The binder covers a mixed surface on steroid delta-isomerase, a bacterial enzyme that shifts a double bond within steroid molecules. Part of this surface is helix, lined with small alanines and a few larger hydrophobic residues. Around it lie strand and loop residues that offer aromatic rings, polar groups and exposed backbone. Every effect on binding described here, like every structure, is a reasonable guess from computation, not a laboratory measurement.

Target sequence: MPSHEDKVRVVETYIAAFAKGDPEAVVALFAEDATVEDPVGSPAHHGRDAIRAFYVASMATGAKLTLEGPVRTTADYAAFAFSVSLNYGGEKRVDVIDTFRFDEAGKVIEMRAYFGPDNMQGF

Starting binder sequence: MEELRELLERFEKAAREGQEMLEEAIKDPEAYGFTLEEVGMMIIAFSALTATIREALEERLREEERNQ

Co-folded model of the target and the binder:
Amino acid sequence: MPSHEDKVRVVETYIAAFAKGDPEAVVALFAEDATVEDPVGSPAHHGRDAIRAFYVASMATGAKLTLEGPVRTTADYAAFAFSVSLNYGGEKRVDVIDTFRFDEAGKVIEMRAYFGPDNMQGF
Amino acid sequence: MEELRELLERFEKAAREGQEMLEEAIKDPEAYGFTLEEVGMMIIAFSALTATIREALEERLREEERNQ
Repeated sequence: MPSHEDKVRVVETYIAAFAKGDPEAVVALFAEDATVEDPVGSPAHHGRDAIRAFYVASMATGAKLTLEGPVRTTADYAAFAFSVSLNYGGEKRVDVIDTFRFDEAGKVIEMRAYFGPDNMQGF
Repeated sequence: MEELRELLERFEKAAREGQEMLEEAIKDPEAYGFTLEEVGMMIIAFSALTATIREALEERLREEERNQ
């Protein structure tokens, strides 16, 4: 299991990848057969190919992420709040909580993003 | 009750099929006449909409279960 500090570094890398527009930096954090459910309640993206496609497309919108408060961790999870900012026909914002679940090698095997319509502005 | 469960199952199937179609479009947006940014916005909207609808259906099913 990764340490608390290791999990925080993964979260910081994830956030920074959006600032750089670098989807491969995000994909590298995930296990080969990981899932991304974004938001929770939508169909999950399964496996690195689907995850890459998702992050390539979401970064193409120009989305930038701002970490909002400390990363919380357990033995195998991280949970963190952040905001998404993008401009597509006007300014848009989404307020999100993500959870990451880690495998023994320190890869993200499951990502779930928590937001609903009440967390979205400008859409 | 059984109609509502069936509706939820049908919705979930349709949502998975729609997401698979968008995942294919992400791989080659220009084949469909879209920019990658356009497909990115479609994914965001589709995912949020499907989650919202699923939540509404699940809430209604929970209400019906309490009333049986």

On the target, the helical part of the site includes A50, A53, F54, V56, A57, A60 and T61. The loop from D38 to H45 borders it, with L86, N87, Y88 and K92 in another stretch and F115, P117 and M120 in a third. The binder is a 68-residue miniprotein, and the residues mutated below lie in its helices 1 and 2. Its starting form has no confidently predicted placement on the target, so its contacts cannot be read. Each mutant is compared with the parent, the best design so far, and replaces it only if it is predicted to bind better.

The first mutant joins two mutations in the binder's helix 2, E37D+G40D. With E37D+G40D, binding is predicted to weaken. E37D keeps the negative charge on a shorter side chain, while G40D adds a charge where there was no side chain. Neither parent nor mutant has a reliable pose, so the contacts explain nothing and the two effects cannot be separated. The starting design remains the parent.

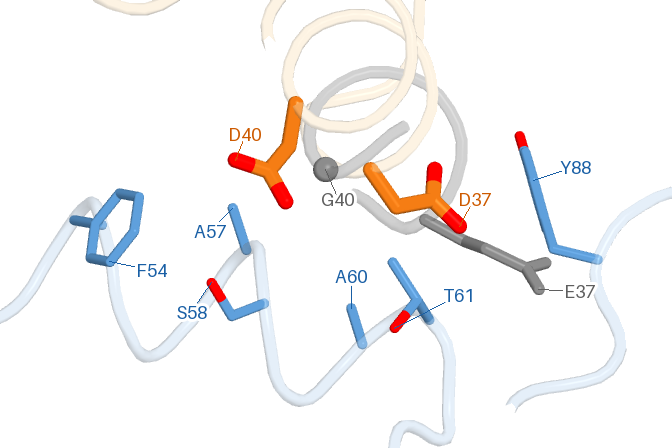
E37D+G40D in close-up, with the old side chains gray, the new ones orange and target residues, including F54, A60 and Y88, blue. Dashes in these pictures mark polar contacts in a single prediction; the description keeps to bonds found in a majority of the models.

Next is S47H, also in helix 2. The S47H mutant comes out as a worse predicted binder of the target. A small polar side chain gives way to a bulkier aromatic ring that can still form hydrogen bonds. Added size may be the difficulty, but without a dependable pose this is only a possibility. The parent is unchanged.

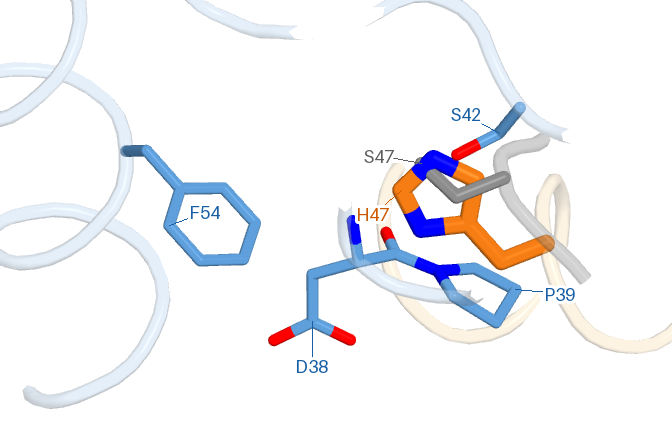
S47H in close-up, with target residues D38, P39, S42 and F54.

In helix 1 of the binder, E23Q replaces a charged side chain with a neutral one of similar size. The E23Q mutant should, by prediction, bind the target less tightly than the parent. Loss of the negative charge is the main chemical change, though no contact is available to show what that charge does. The starting design stays in place.

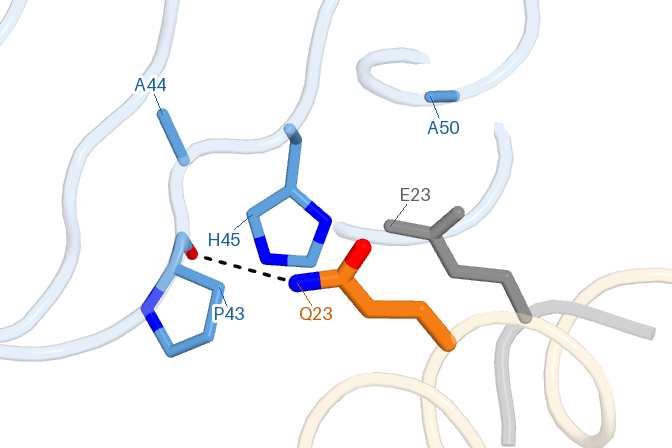
E23Q in close-up, with target residues P43, A44, H45 and A50.

At the same position, E23K reverses the charge. Against the target, E23K makes for a worse binder, again by prediction. Lysine is long and positive where glutamate is negative, but the pose is still too uncertain to say what either side chain touches. The parent does not change.

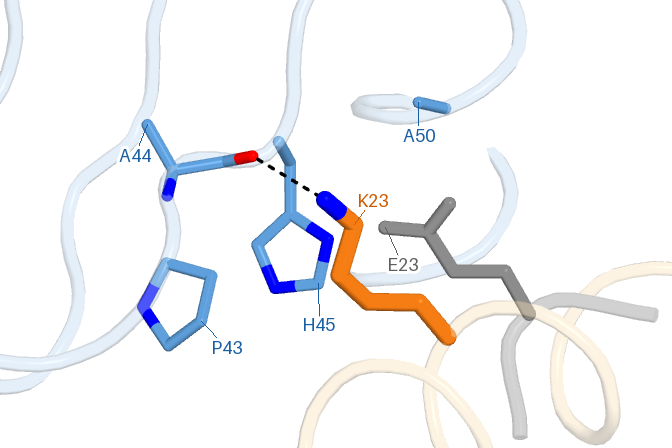
E23K in close-up, with target residues P43, A44, H45 and A50.

The mutation A51K puts a long, charged side chain in place of a small, nonpolar one in helix 2. With A51K, binding is predicted to weaken. Both the bulk and the charge could be unwelcome, and the structures do not distinguish them. The parent is kept.

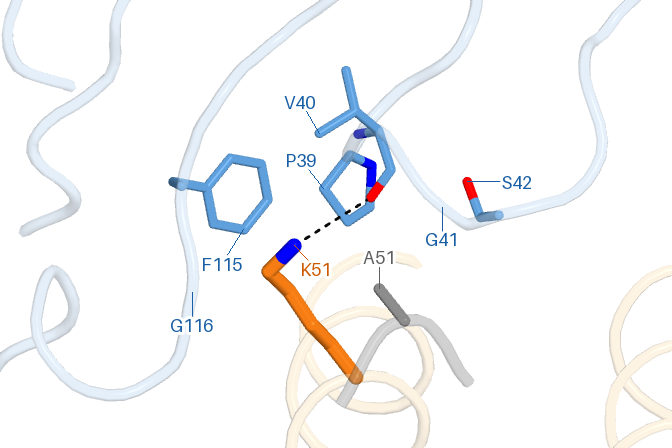
A51K in close-up, with target residues P39, G41, S42 and F115 among those drawn.

G40L returns to the glycine of helix 2, this time with a large hydrophobic side chain. The G40L mutant, too, is predicted to bind the target worse. Leucine and the earlier aspartate differ in polarity but both add bulk, so the position may have little room. That remains a guess, since no pose is reliable here. The starting design is still the parent.

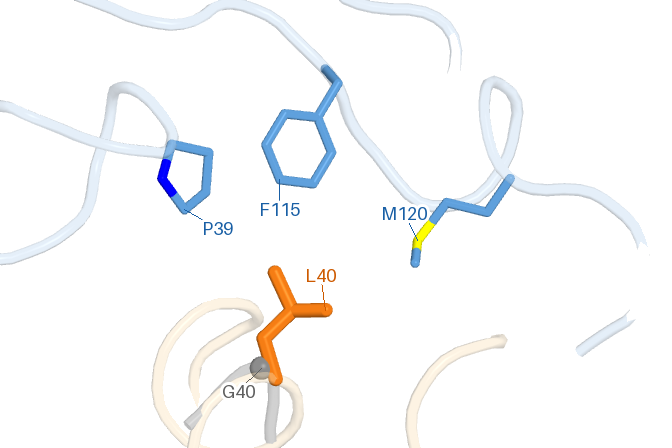
G40L in close-up, with the old binder laid onto the new pose and target residues P39, F115 and M120.

Two mutations in helix 2 are now combined, E37R+A48V. The E37R+A48V mutant should bind the target far more tightly than the parent, according to the model. A confident pose appears as well. The binder's R37 packs against A60 and Y88 of the target, and its side chain hydrogen-bonds to the backbone of N87. V48 lies against F115 and M120, where a larger hydrophobic side chain plausibly suits hydrophobic neighbors. The two mutations arrive together, so neither can claim the gain. This mutant becomes the parent.

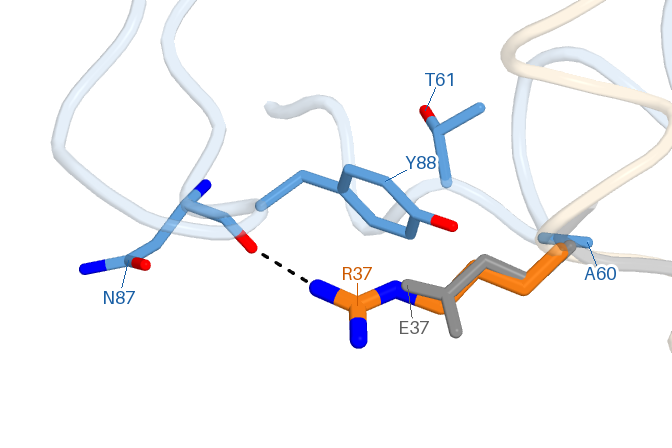
E37R in close-up, with target residues A60, T61, N87 and Y88.

S47E+T50S alters two helix 2 residues that face the target's loop. Against the target, S47E+T50S makes for a much worse predicted binder. In the parent, S47 has only slight contact with D38, P39 and S42, and T50 only slight contact with G41, S42 and P43. In the mutant the confident placement is gone. The new glutamate may be repelled by D38, which is also negative, but the share due to T50S is unknown. The E37R+A48V design remains the parent.

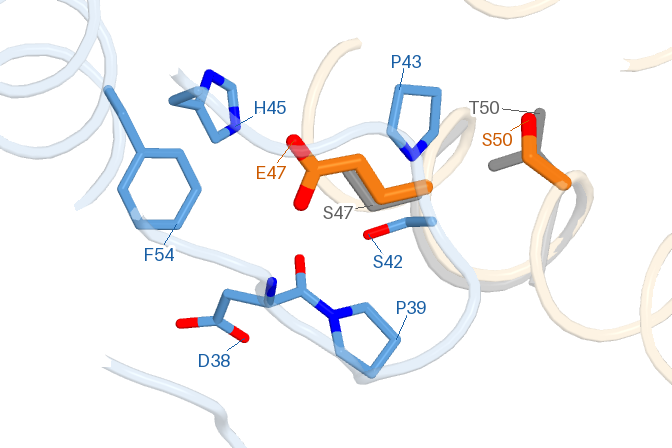
S47E+T50S in close-up, laid onto the earlier pose, with target residues including D38, S42 and P43.

E55K reverses a charge further along helix 2. With E55K, binding is predicted to weaken greatly. E55 makes only light contact with V40 in the parent, and the mutant has no reliable pose. So slight a contact does not account for so large a loss, and the cause stays open. The parent is retained.

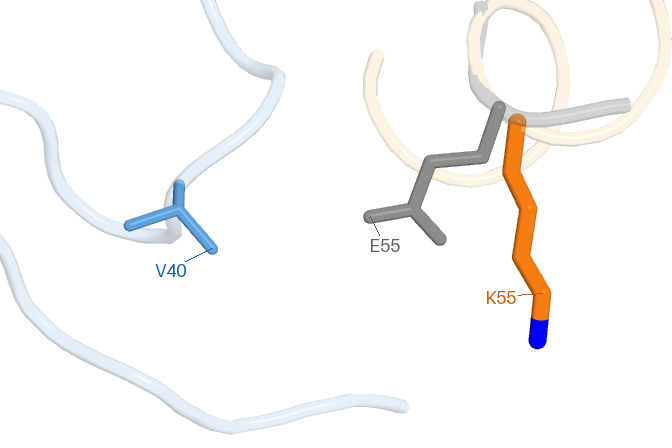
E55K in close-up, laid onto the earlier pose, with target residue V40.

A51M revisits an alanine that, in the parent, packs against G41 and S42 of the target. The A51M mutant is predicted to bind the target far worse. M51 reaches P39 and still meets G41, but S42 is lost, as is the contact between the binder's A15 and the target's P43. A long side chain probably crowds this close approach to the loop, which would also fit the result for A51K. The parent stands.

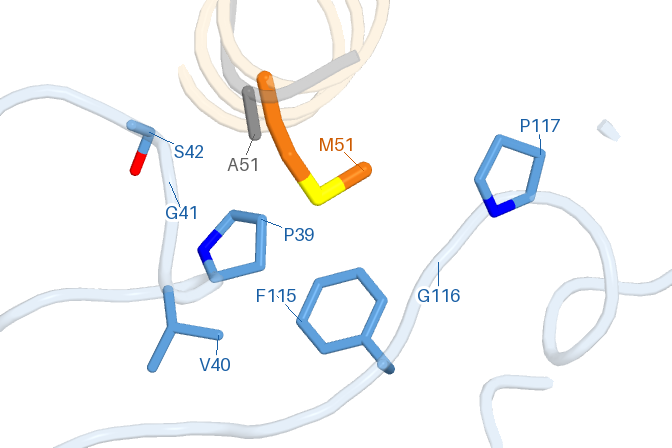
A51M in close-up, with target residues P39, G41, S42 and F115 among those drawn.

E23R brings arginine to helix 1. The E23R mutant should bind the target more tightly than the parent, by prediction. E23 hydrogen-bonds to H45 of the target, whereas R23 packs against A50. The binder's Q19 exchanges a hydrogen bond to the backbone of A44 for one to H45, and R37 gains contact with T61. The long arginine may work by resting on the alanine surface while Q19 serves H45. Positive charge alone is not a sufficient explanation, since E23K did not help the starting design. E23R joins E37R and A48V in the new parent.

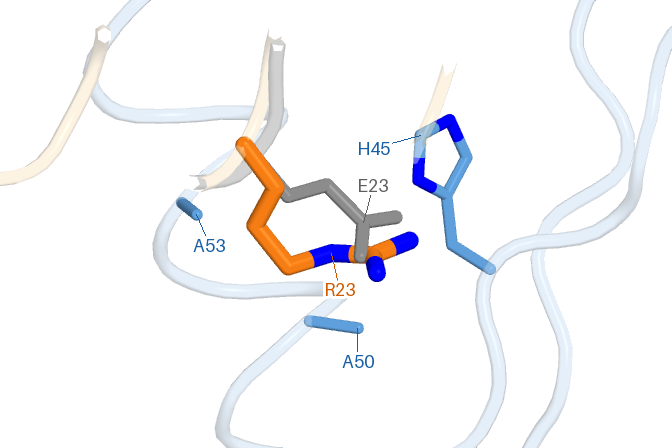
E23R in close-up, with target residues H45, A50 and A53.

S47N makes a modest increase in size and keeps the side chain polar. Against the target, S47N makes for a worse binder in the model. Yet N47 gains a hydrogen bond to the backbone of D38 and packs against S42, and the binder's V48 adds contact with P39. These contacts look favorable and do not explain the loss. The parent keeps its serine.

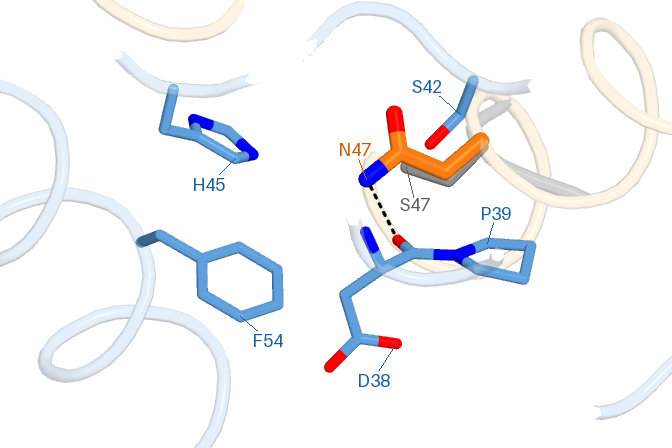
S47N in close-up, with target residues D38, P39, S42, H45 and F54.

L36M+V48G changes two hydrophobic positions in helix 2. With L36M+V48G, binding is predicted to weaken greatly. In the parent, L36 packs against V56 and A60, and V48 against F115 and M120; the mutant has no confident pose. Glycine has no side chain to cover F115 and M120, which may be costly, but the effect of L36M is not isolated. The parent is unchanged.

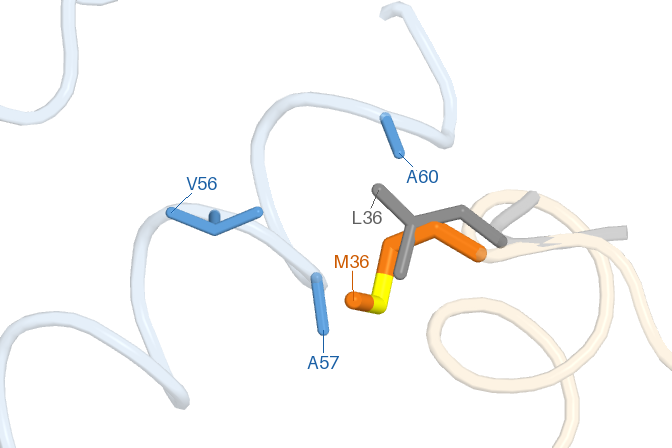
L36M in close-up, with target residues V56, A57 and A60.

T50A removes a hydroxyl group from helix 2. The T50A mutant is predicted to bind the target better. T50 lightly touches G41, S42 and P43, while A50 keeps light contact with G41 and P43 only. The gain therefore does not come from added contacts; a smaller, nonpolar side chain may simply be easier to accommodate here. T50A is carried forward with E23R, E37R and A48V.

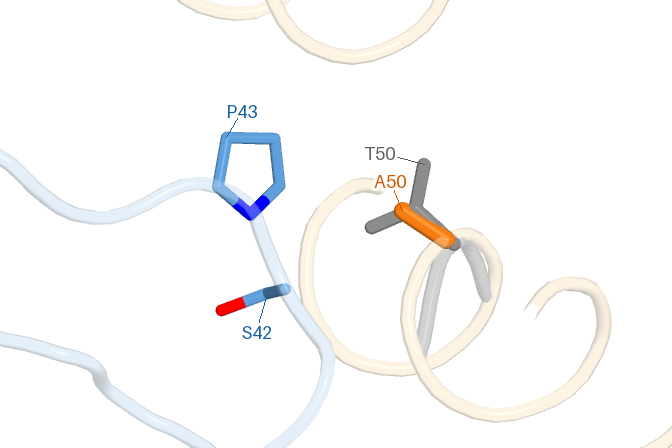
T50A in close-up, with target residues S42 and P43.

I26L+S47N pairs a hydrophobic exchange in helix 1 with the asparagine already seen in helix 2. The I26L+S47N mutant should bind the target less tightly than the parent, as modelled. L26 keeps the contacts of I26 with A53 and A57 and adds V56, while N47 packs against S42. Elsewhere, R37 loses A60, M41 loses K92, and I43 trades F54 for A57 as I44 picks up F54 and S58. S47N also weakens predicted binding alone, so it may contribute, but the effect of I26L cannot be singled out. The parent stays.

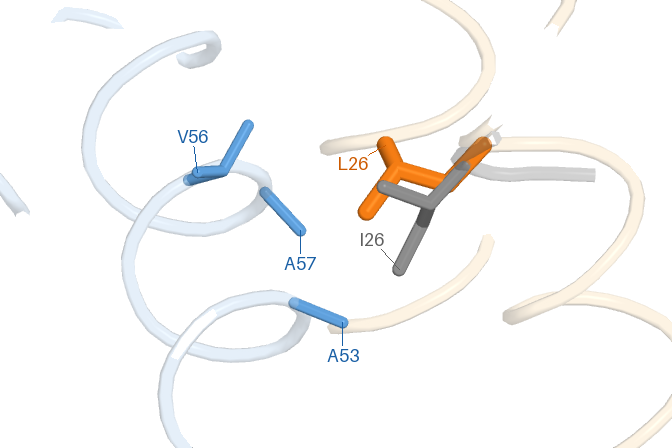
I26L in close-up, with target residues A53, V56 and A57.

F46N+S47N replaces neighboring residues of helix 2 with asparagines. Against the target, F46N+S47N makes for a far worse predicted binder. F46 has no steady contact with the target, and neither does N46. N47 now packs against G89 and hydrogen-bonds to its backbone, rather than meeting D38, P39 and S42 as S47 does, and V48 loses P117. The binder has probably settled differently on the surface. What F46 contributes is not visible in its contacts. The parent is not replaced.

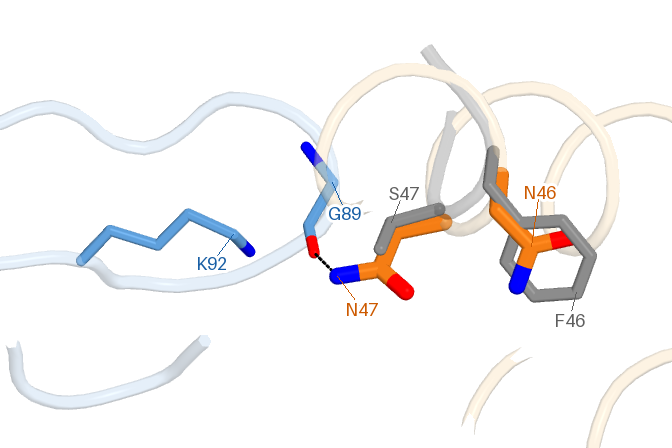
F46N+S47N in close-up, with the old binder laid onto the new pose and target residues G89 and K92.

The best design overall is thus the starting binder with E23R, E37R, A48V and T50A. It is predicted to bind far better than the start, and its modelled interface is confident.

Final binder sequence: MEELRELLERFEKAAREGQEMLREAIKDPEAYGFTLREVGMMIIAFSVLAATIREALEERLREEERNQ

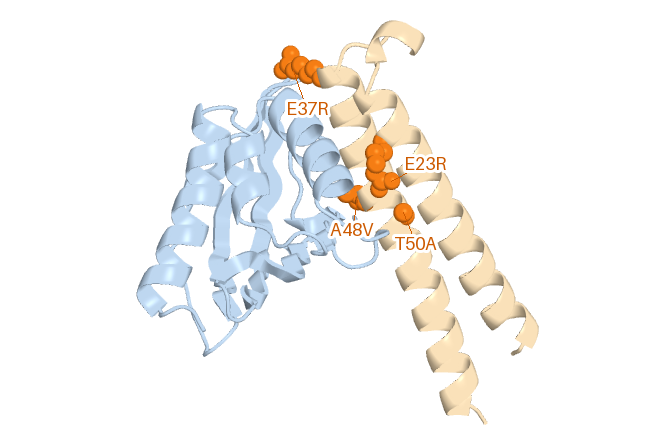
The whole final complex, with the target pale blue, the binder pale orange and the mutated side chains as orange spheres.

What this target wants, as far as the predictions show, is a binder whose two helices each do a distinct job. Helix 1 meets the alanine-rich helical surface with I26 and R23, while Q19 hydrogen-bonds to H45 and the backbone of P43. In helix 2, hydrophobic side chains suit positions 36, 41, 43 and 48, which cover V56 and A60, the L86 to K92 region, F54, and the F115 to M120 region respectively. Arginine is favored at 37, where it packs against Y88 and hydrogen-bonds to the backbone of T61 and N87, although its benefit was never separated from that of V48.

Facing the loop from G41 to P43, the predictions favor small side chains: alanine at 51, where lysine and methionine both do worse, and alanine at 50. Serine is best kept at 47, since every mutant that changes it is predicted to be worse, though some carry a second mutation. Glycine at 40 and glutamate at 55 also look worth keeping, on thinner evidence. The broader caution is that an added contact or hydrogen bond is no guarantee of better predicted binding, as S47N shows.